# A helical minibinder against a TtsA-like glycoside hydrolase

The starting design was a 75-residue minibinder that lay against its target, a TtsA-like glycoside hydrolase family 108 domain-containing protein, mainly along the second of its two helices.

Target sequence: MAYFGDAFKKLSIKEGGYVNDKDDAGGETYRGISRKYNPTWQGWTMIDSYKKHYIVGSKEFKSKLDNDVQLQKLVWEKYKIDYWDVFELDDFNSQRVAEQLFDTNVNCGQVAAIKMAQRVLGLKETGRWNLDLLNKLIEIKD

Starting design: MKPPEEMTVEELQRERAELRVFYAAAMRRYRAVQRALARDPGNAELQAVEAFLNALLEVLSENLQAVNDELARRA

Modelled complex:
């Protein structure tokens, strides 16, 4: 059984908390979650509320966001749902293999992560997740 | 990544930049695992992680080549 909490702590999220650099292709982001690609994420409602009371981008604004326990829970849940649960990584016997799939999904996208796994297993590189792929990956042991 | 022929030039340039960053990070991790394997060559988990990282580097290289080829075609 692999543990998301351990993987999330190890994930090299070098991105600062709140960023809204117009030269950054990702635009407005919070801990790597882009508003452009995640416009309905509930965390944006919370962040927008803070904009009414604090100067956007200020140290105080960033500190308020980073110390908001509910916002951090929403970040944690977003990563688990989008990048971990889609591969059913809880069921893996190897923590390191699960973390590799998770990291690749976060940084390179789901298709790249699937093709990586398919190539290792000698399967046709469809880029599509399926039960046969899952069952083979689960069998990989520490 | 959607097919490069379906991307705008701006999207292709952004994808190329991202792929280069991911490749460099994957290469650093790959080399670190290789060093760990040199110290513990029979470690089955490290062997598996190395295989995954090698496959990742190949996938990223192929994606980068596809983006570069499409940018060249539009030049």

On binder helix 2, F52 sat among largely hydrophobic target side chains, with V49, L53, A55, L56, V59 and L60 packing nearby. E45 formed a salt bridge with target R96, and E58 and E62 did so with target R119. From helix 1, F22 rested on target N107 and C108, and R29 paired with target D103.

All structures and binding outcomes here were computed, not measured. Each step altered the running best; substitutions are always in the binder, and target residues are marked as such.

## The N-terminus and helix 1

Step 1 combined M1->E in the N-terminal loop with V9->I in helix 1, where neither original residue had a steady target contact. The variant was predicted to engage the target more strongly than the starting design did, and became the running best. E1 only grazed target V111 and I9 made no steady contact, so the contacts did little to explain the gain or assign it to either substitution.

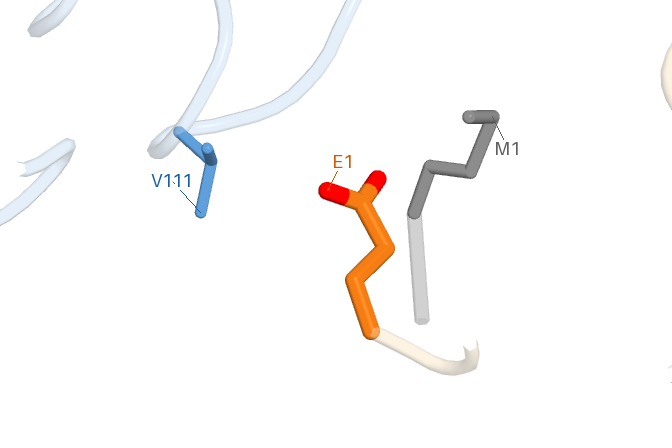
M1->E beside target V111, with the old side chain gray, the new one orange and target residues blue. Dashes in these pictures mark polar contacts in a single prediction; the text goes by what most predictions agree on, which may be fewer bonds.

Step 2 made R29->L, replacing an arginine that hydrogen-bonded to target Q100 and formed the salt bridge with target D103. Carrying it, the binder was greatly impaired in predicted binding, and it was dropped. No reliable pose emerged. Leucine has neither a charge nor a side-chain hydrogen-bond donor, so both interactions were presumably lost.

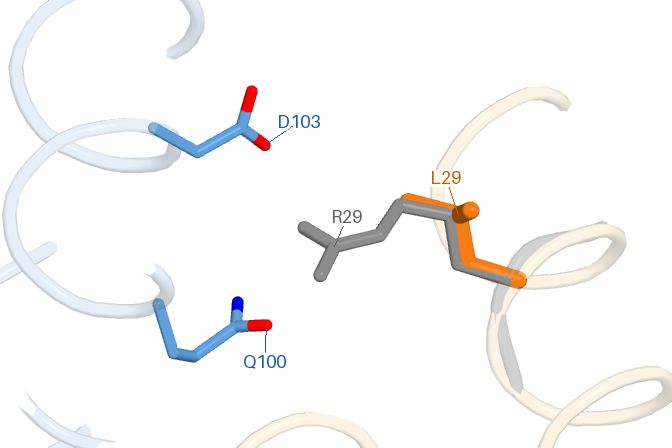
R29->L, laid onto the earlier design's pose, with target Q100 and D103.

Step 3 shortened the residue grazing target V111 with E1->D. This seemed to leave predicted affinity about where it was, and E1 stayed. D1 had no steady contact, while R29 gained some packing against target D103. The touch on target V111 probably mattered little.

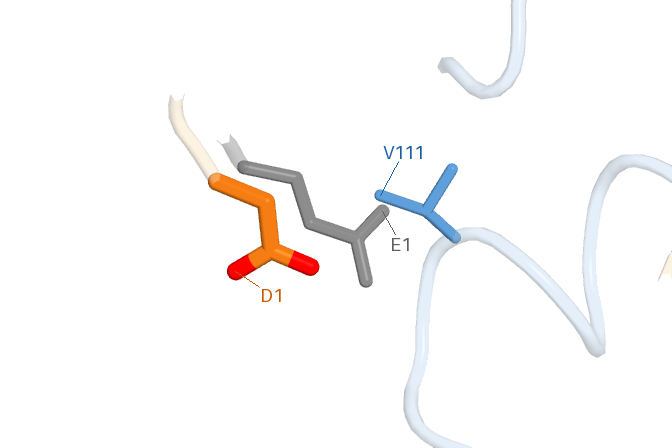
E1->D near target V111.

## Helix 2 and the neighboring R29

Step 4 tested A55->F, where alanine lay against target M116 and R119. With it in the sequence, expected affinity was far lower, and A55 was kept. The variant could not be placed with confidence, perhaps because a phenyl ring was too large for a space where the helix ran close to the target.

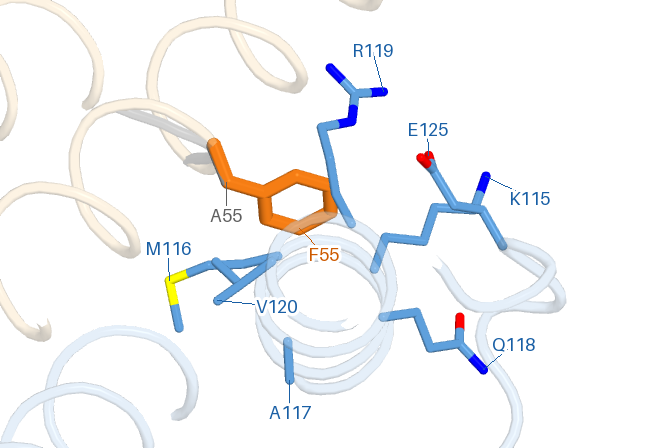
A55->F, laid onto the earlier design's pose, with target M116, R119 and their neighbors.

Step 5 made E45->K. Besides its salt bridge, the glutamate hydrogen-bonded to the backbone of target R96 and packed against both that residue and the like-charged target D142. Predicted recognition of the target was much poorer, and the variant was set aside. It had no dependable pose. Lysine might have suited target D142, but the pairing with target R96 apparently counted for more.

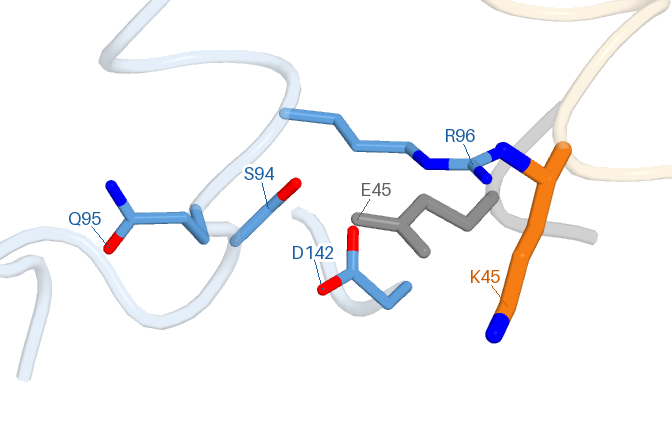
E45->K with target R96 and D142.

Step 6 paired R29->I, at the contact with target Q100 and D103, with A55->V, against target M116 and R119. The computed result was a large regression from the running best, and neither was kept. The binding mode was uncertain. Isoleucine could not supply arginine's polar bonds, and valine added branched bulk at a close contact; either could have been responsible.

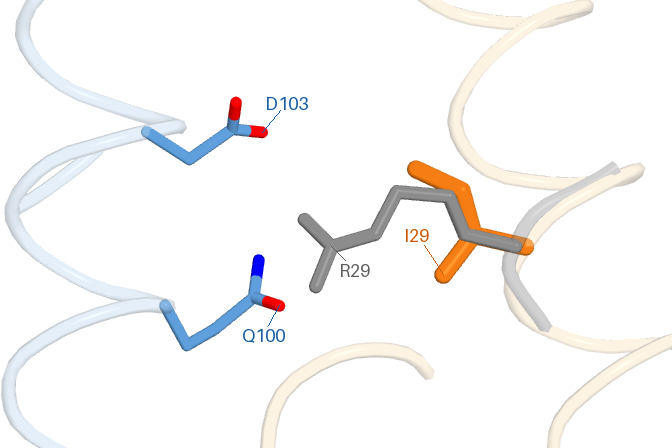
R29->I, laid onto the earlier design's pose, with target Q100 and D103.

Step 7 combined E45->A, at the salt bridge to target R96, with F52->Y, whose original ring touched target V97, Q100, M116, A117, V120, L137 and I140. The variant was predicted to engage the target far less strongly than the running best did, and was discarded. No convincing pose was found. Alanine removed the charge and tyrosine may have pushed a hydroxyl into a greasy pocket, but the effects could not be separated.

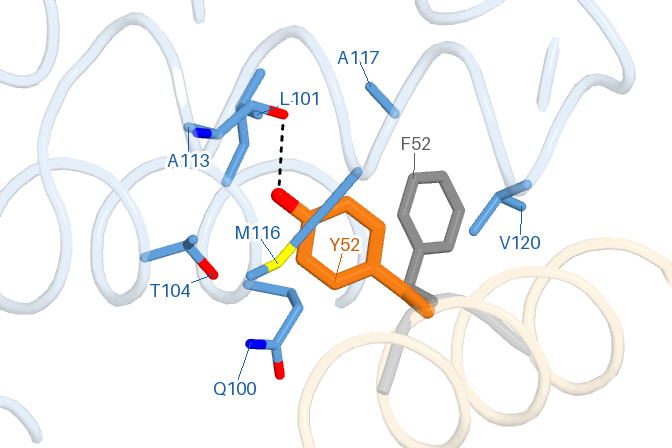
F52->Y among target residues including Q100, M116, A117 and V120.

Step 8 made L60->I, at a leucine resting on target C108. Carrying this isomer, the binder was severely impaired in modelled binding, so L60 remained. Its placement was unresolved. Isoleucine branches nearer the backbone and may have fitted the helix or the surface less well, though one small contact hardly explained so large a loss.

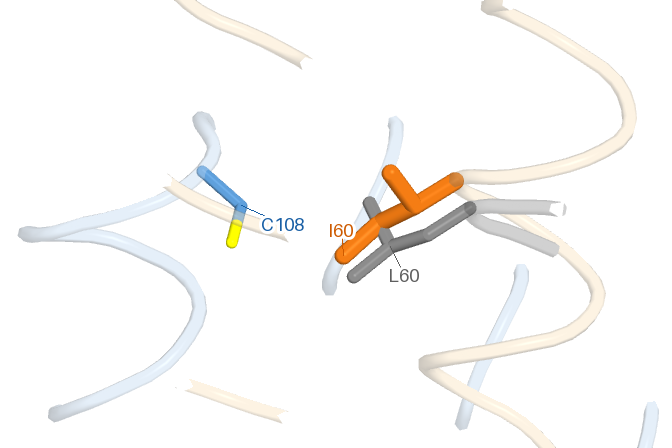
L60->I beside target C108.

Step 9 brought together R29->L, E45->R and V59->I. The old residues had bonded to target Q100 and D103, paired with target R96, and packed against target K115, respectively. The trio appeared to leave predicted affinity far lower, and was dropped. There was no trustworthy pose. R29->L had been enough for such a loss in step 2, so little could be learned about the other two.

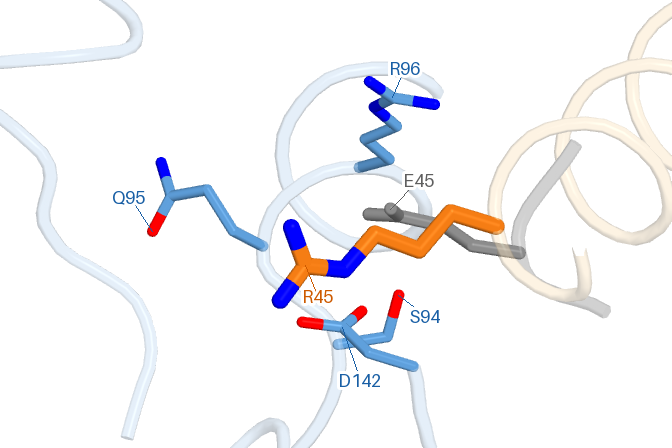
E45->R, laid onto the earlier design's pose, with target R96 and D142.

Step 10 joined R29->N, at the link to target Q100 and D103, to V59->K, where valine touched target K115. Once both were in the sequence, expected affinity was much lower, and neither went forward. The complex could not be modelled confidently. Asparagine is polar but short and neutral, while the new lysine may have been repelled by target K115.

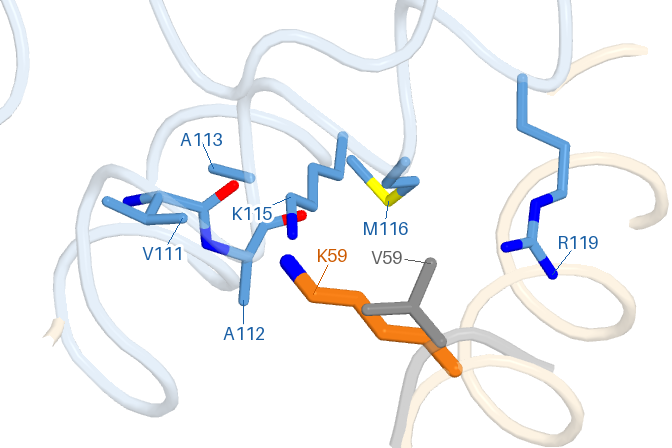
V59->K, laid onto the earlier design's pose, with target A112, K115 and R119.

## Position 22 and the contacts along both helices

Step 11 made F22->N, replacing the ring that lay on target N107 and C108. In this variant, predicted recognition of the target was better, and it became the running best. N22 still packed against target C108 and now hydrogen-bonded to the backbone of target N107. A compact amide probably suited this spot because it could satisfy a backbone group that phenylalanine could only cover.

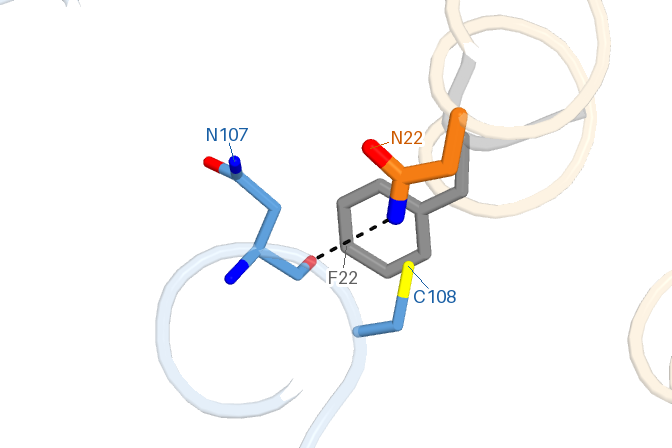
F22->N with target N107 and C108.

Step 12 combined R29->Y, E45->Y and F52->L, altering the partners of target D103, target R96 and the pocket around target M116 and V120. The prediction was a steep regression from the running best, and the set was rejected. No pose was well supported. Two salt bridges could no longer form and leucine probably filled the pocket less fully, but no one substitution could be blamed.

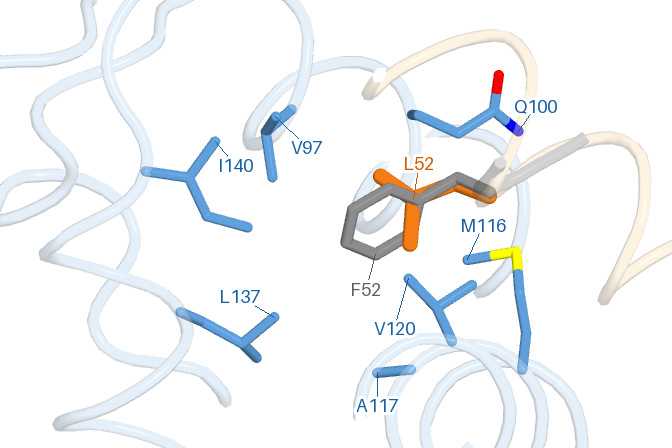
F52->L among target V97, M116, V120, L137 and I140.

Step 13 made E1->H, E45->S and E62->R. E1 had brushed target C108, G109 and V111, E45 had paired with target R96, and E62 had paired with target R119 while lying near the like-charged target E125. The variant was predicted to engage the target far less strongly than the running best did, and was not retained.

The pose shifted, and neither H1 nor R62 had a steady contact. S45 hydrogen-bonded to target R96 and D142, packed against the latter and made a backbone-to-backbone bond with target K141. N22 lost its hold on target N107 and C108, while F52 gained target Q100 and lost target V97. The new hydrogen bonds apparently did not make up for two missing salt bridges and the displacement.

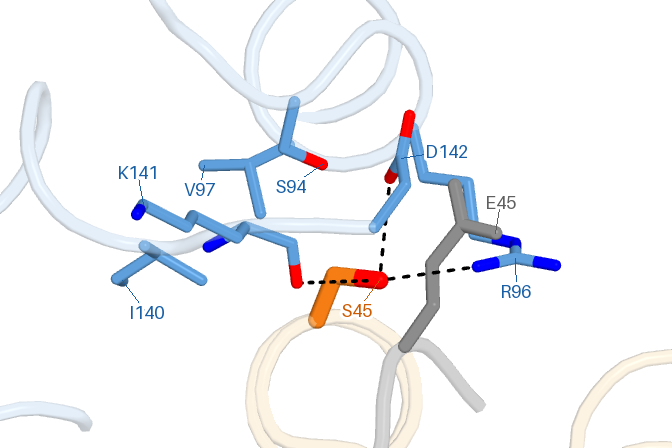
E45->S with target R96, K141 and D142.

Step 14 paired N22->H, at the contact with target N107 and C108, with A51->I, where helix 2 touched target V120. Carrying both, the binder was impaired in predicted binding, and the running best stood. H22 kept the backbone hydrogen bond and packed against both target residues, and I51 still touched target V120. The contacts did not explain the decline.

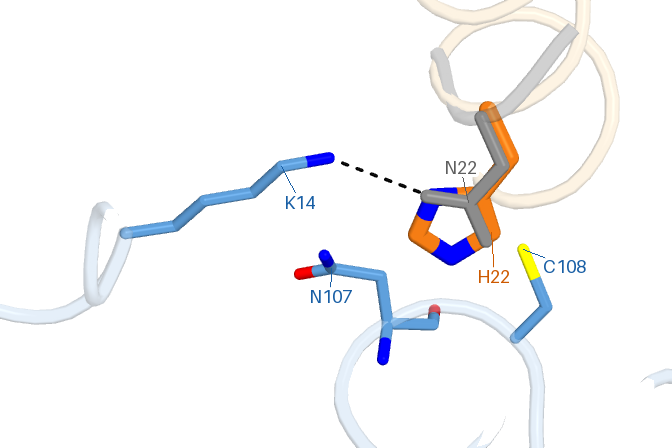
N22->H with target K14, N107 and C108.

Step 15 combined N22->Y, at the bond to the backbone of target N107, with R29->E, opposite target Q100 and D103. Together they seemed to leave predicted affinity much lower, and both were dropped. The variant had no reliable pose. Glutamate would have faced the like charge of target D103, a plausible cause, although tyrosine may also have disrupted the backbone bond.

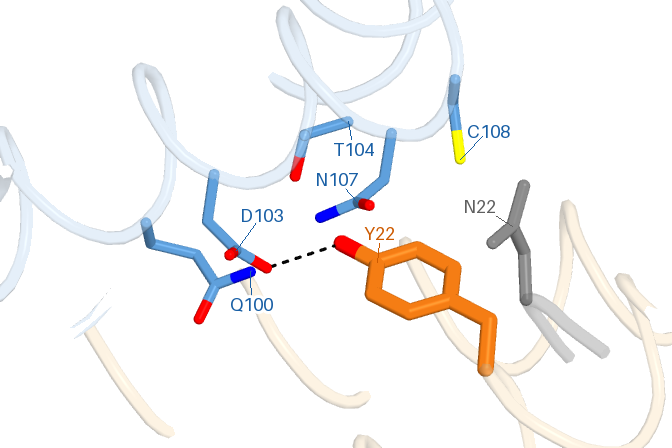
N22->Y with target D103, T104, N107 and C108.

Step 16 made E1->S, at the light touch on target C108, G109 and V111, and N22->T, against target N107 and C108. With these in the sequence, expected affinity was far lower, so E1 and N22 stayed. No pose could be trusted. Threonine may have been too short to reach the target backbone. Since position 1 had tolerated aspartate, T22 was the likelier cause, though it was not tested alone.

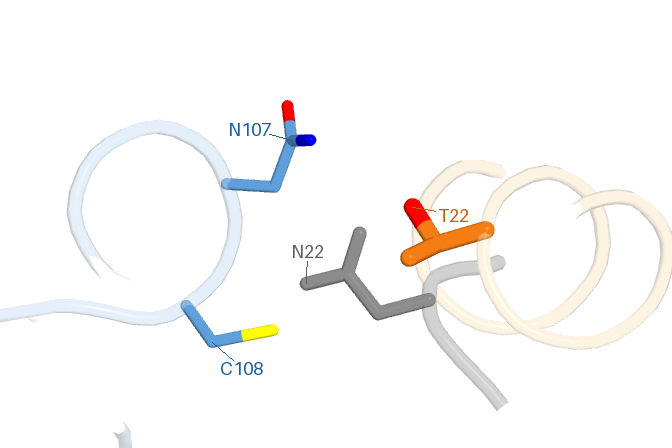
N22->T with target N107 and C108.

Step 17 combined Q13->R in helix 1 with A48->I and A51->R in helix 2. Q13 had no steady contact, A48 only just reached target V97 and I140, and A51 rested on target V120. Predicted recognition of the target was better, and all three were carried forward.

I48 packed against target V97 and I140, R51 hydrogen-bonded to the backbone of target V120, and R13 made no steady contact. F52 regained target Q100, while E45 lost its bond to the backbone of target R96. Fuller hydrophobic packing and the new hydrogen bond may both have helped, but neither was isolated.

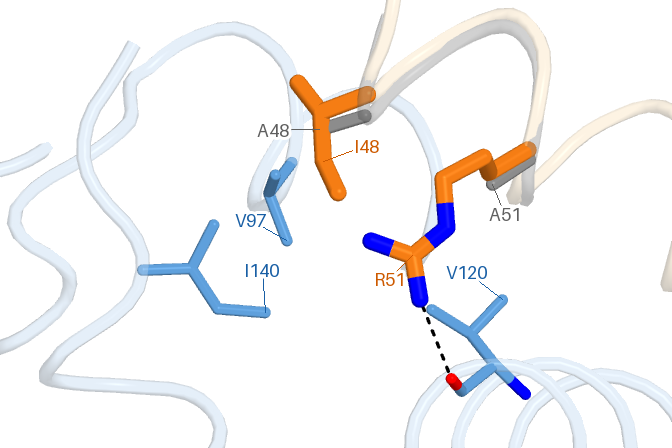
A48->I and A51->R with target V97, V120 and I140.

## The whole interface

The best design overall came from step 17 and carried M1->E, V9->I, Q13->R, F22->N, A48->I and A51->R. It was predicted to bind far better than the starting design, with a confidently modelled interface.

Final design: EKPPEEMTIEELRRERAELRVNYAAAMRRYRAVQRALARDPGNAELQIVERFLNALLEVLSENLQAVNDELARRA

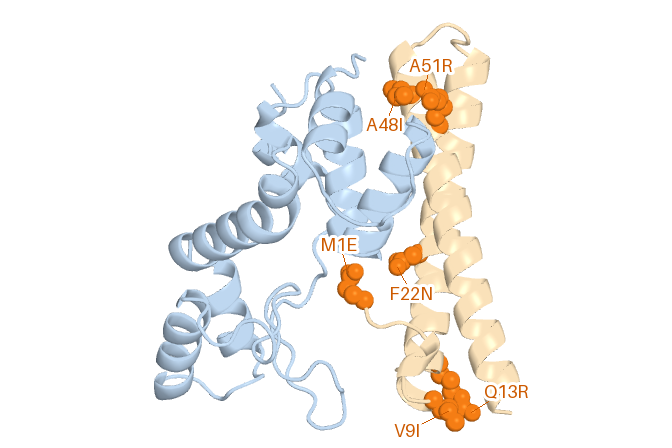
The final complex, with the target pale blue, the binder pale orange and side chains that differ from the start as orange spheres.

## What this target wants from a binder

The predictions favored a hydrophobic core on helix 2 flanked by matched charges. F52 occupied the pocket formed by target V97, M116, A117, V120, L137 and I140, though it was never varied alone. Alanine was preferred at 55 and leucine at 60. Around the core, the favored charges were arginine at 29 for target D103 and glutamate at 45 for target R96. E58 and E62 paired with target R119, but their separate worth was untested.

At the edges, the predictions favored asparagine at 22, bonded to the backbone of target N107. They also favored I48 against target V97 and I140 and R51 reaching the backbone of target V120, though only as a set with R13.

The changes to avoid, by these predictions, were removing or reversing the charge at 29 or 45, adding bulk at 55, and putting isoleucine at 60, however conservative that swap looked.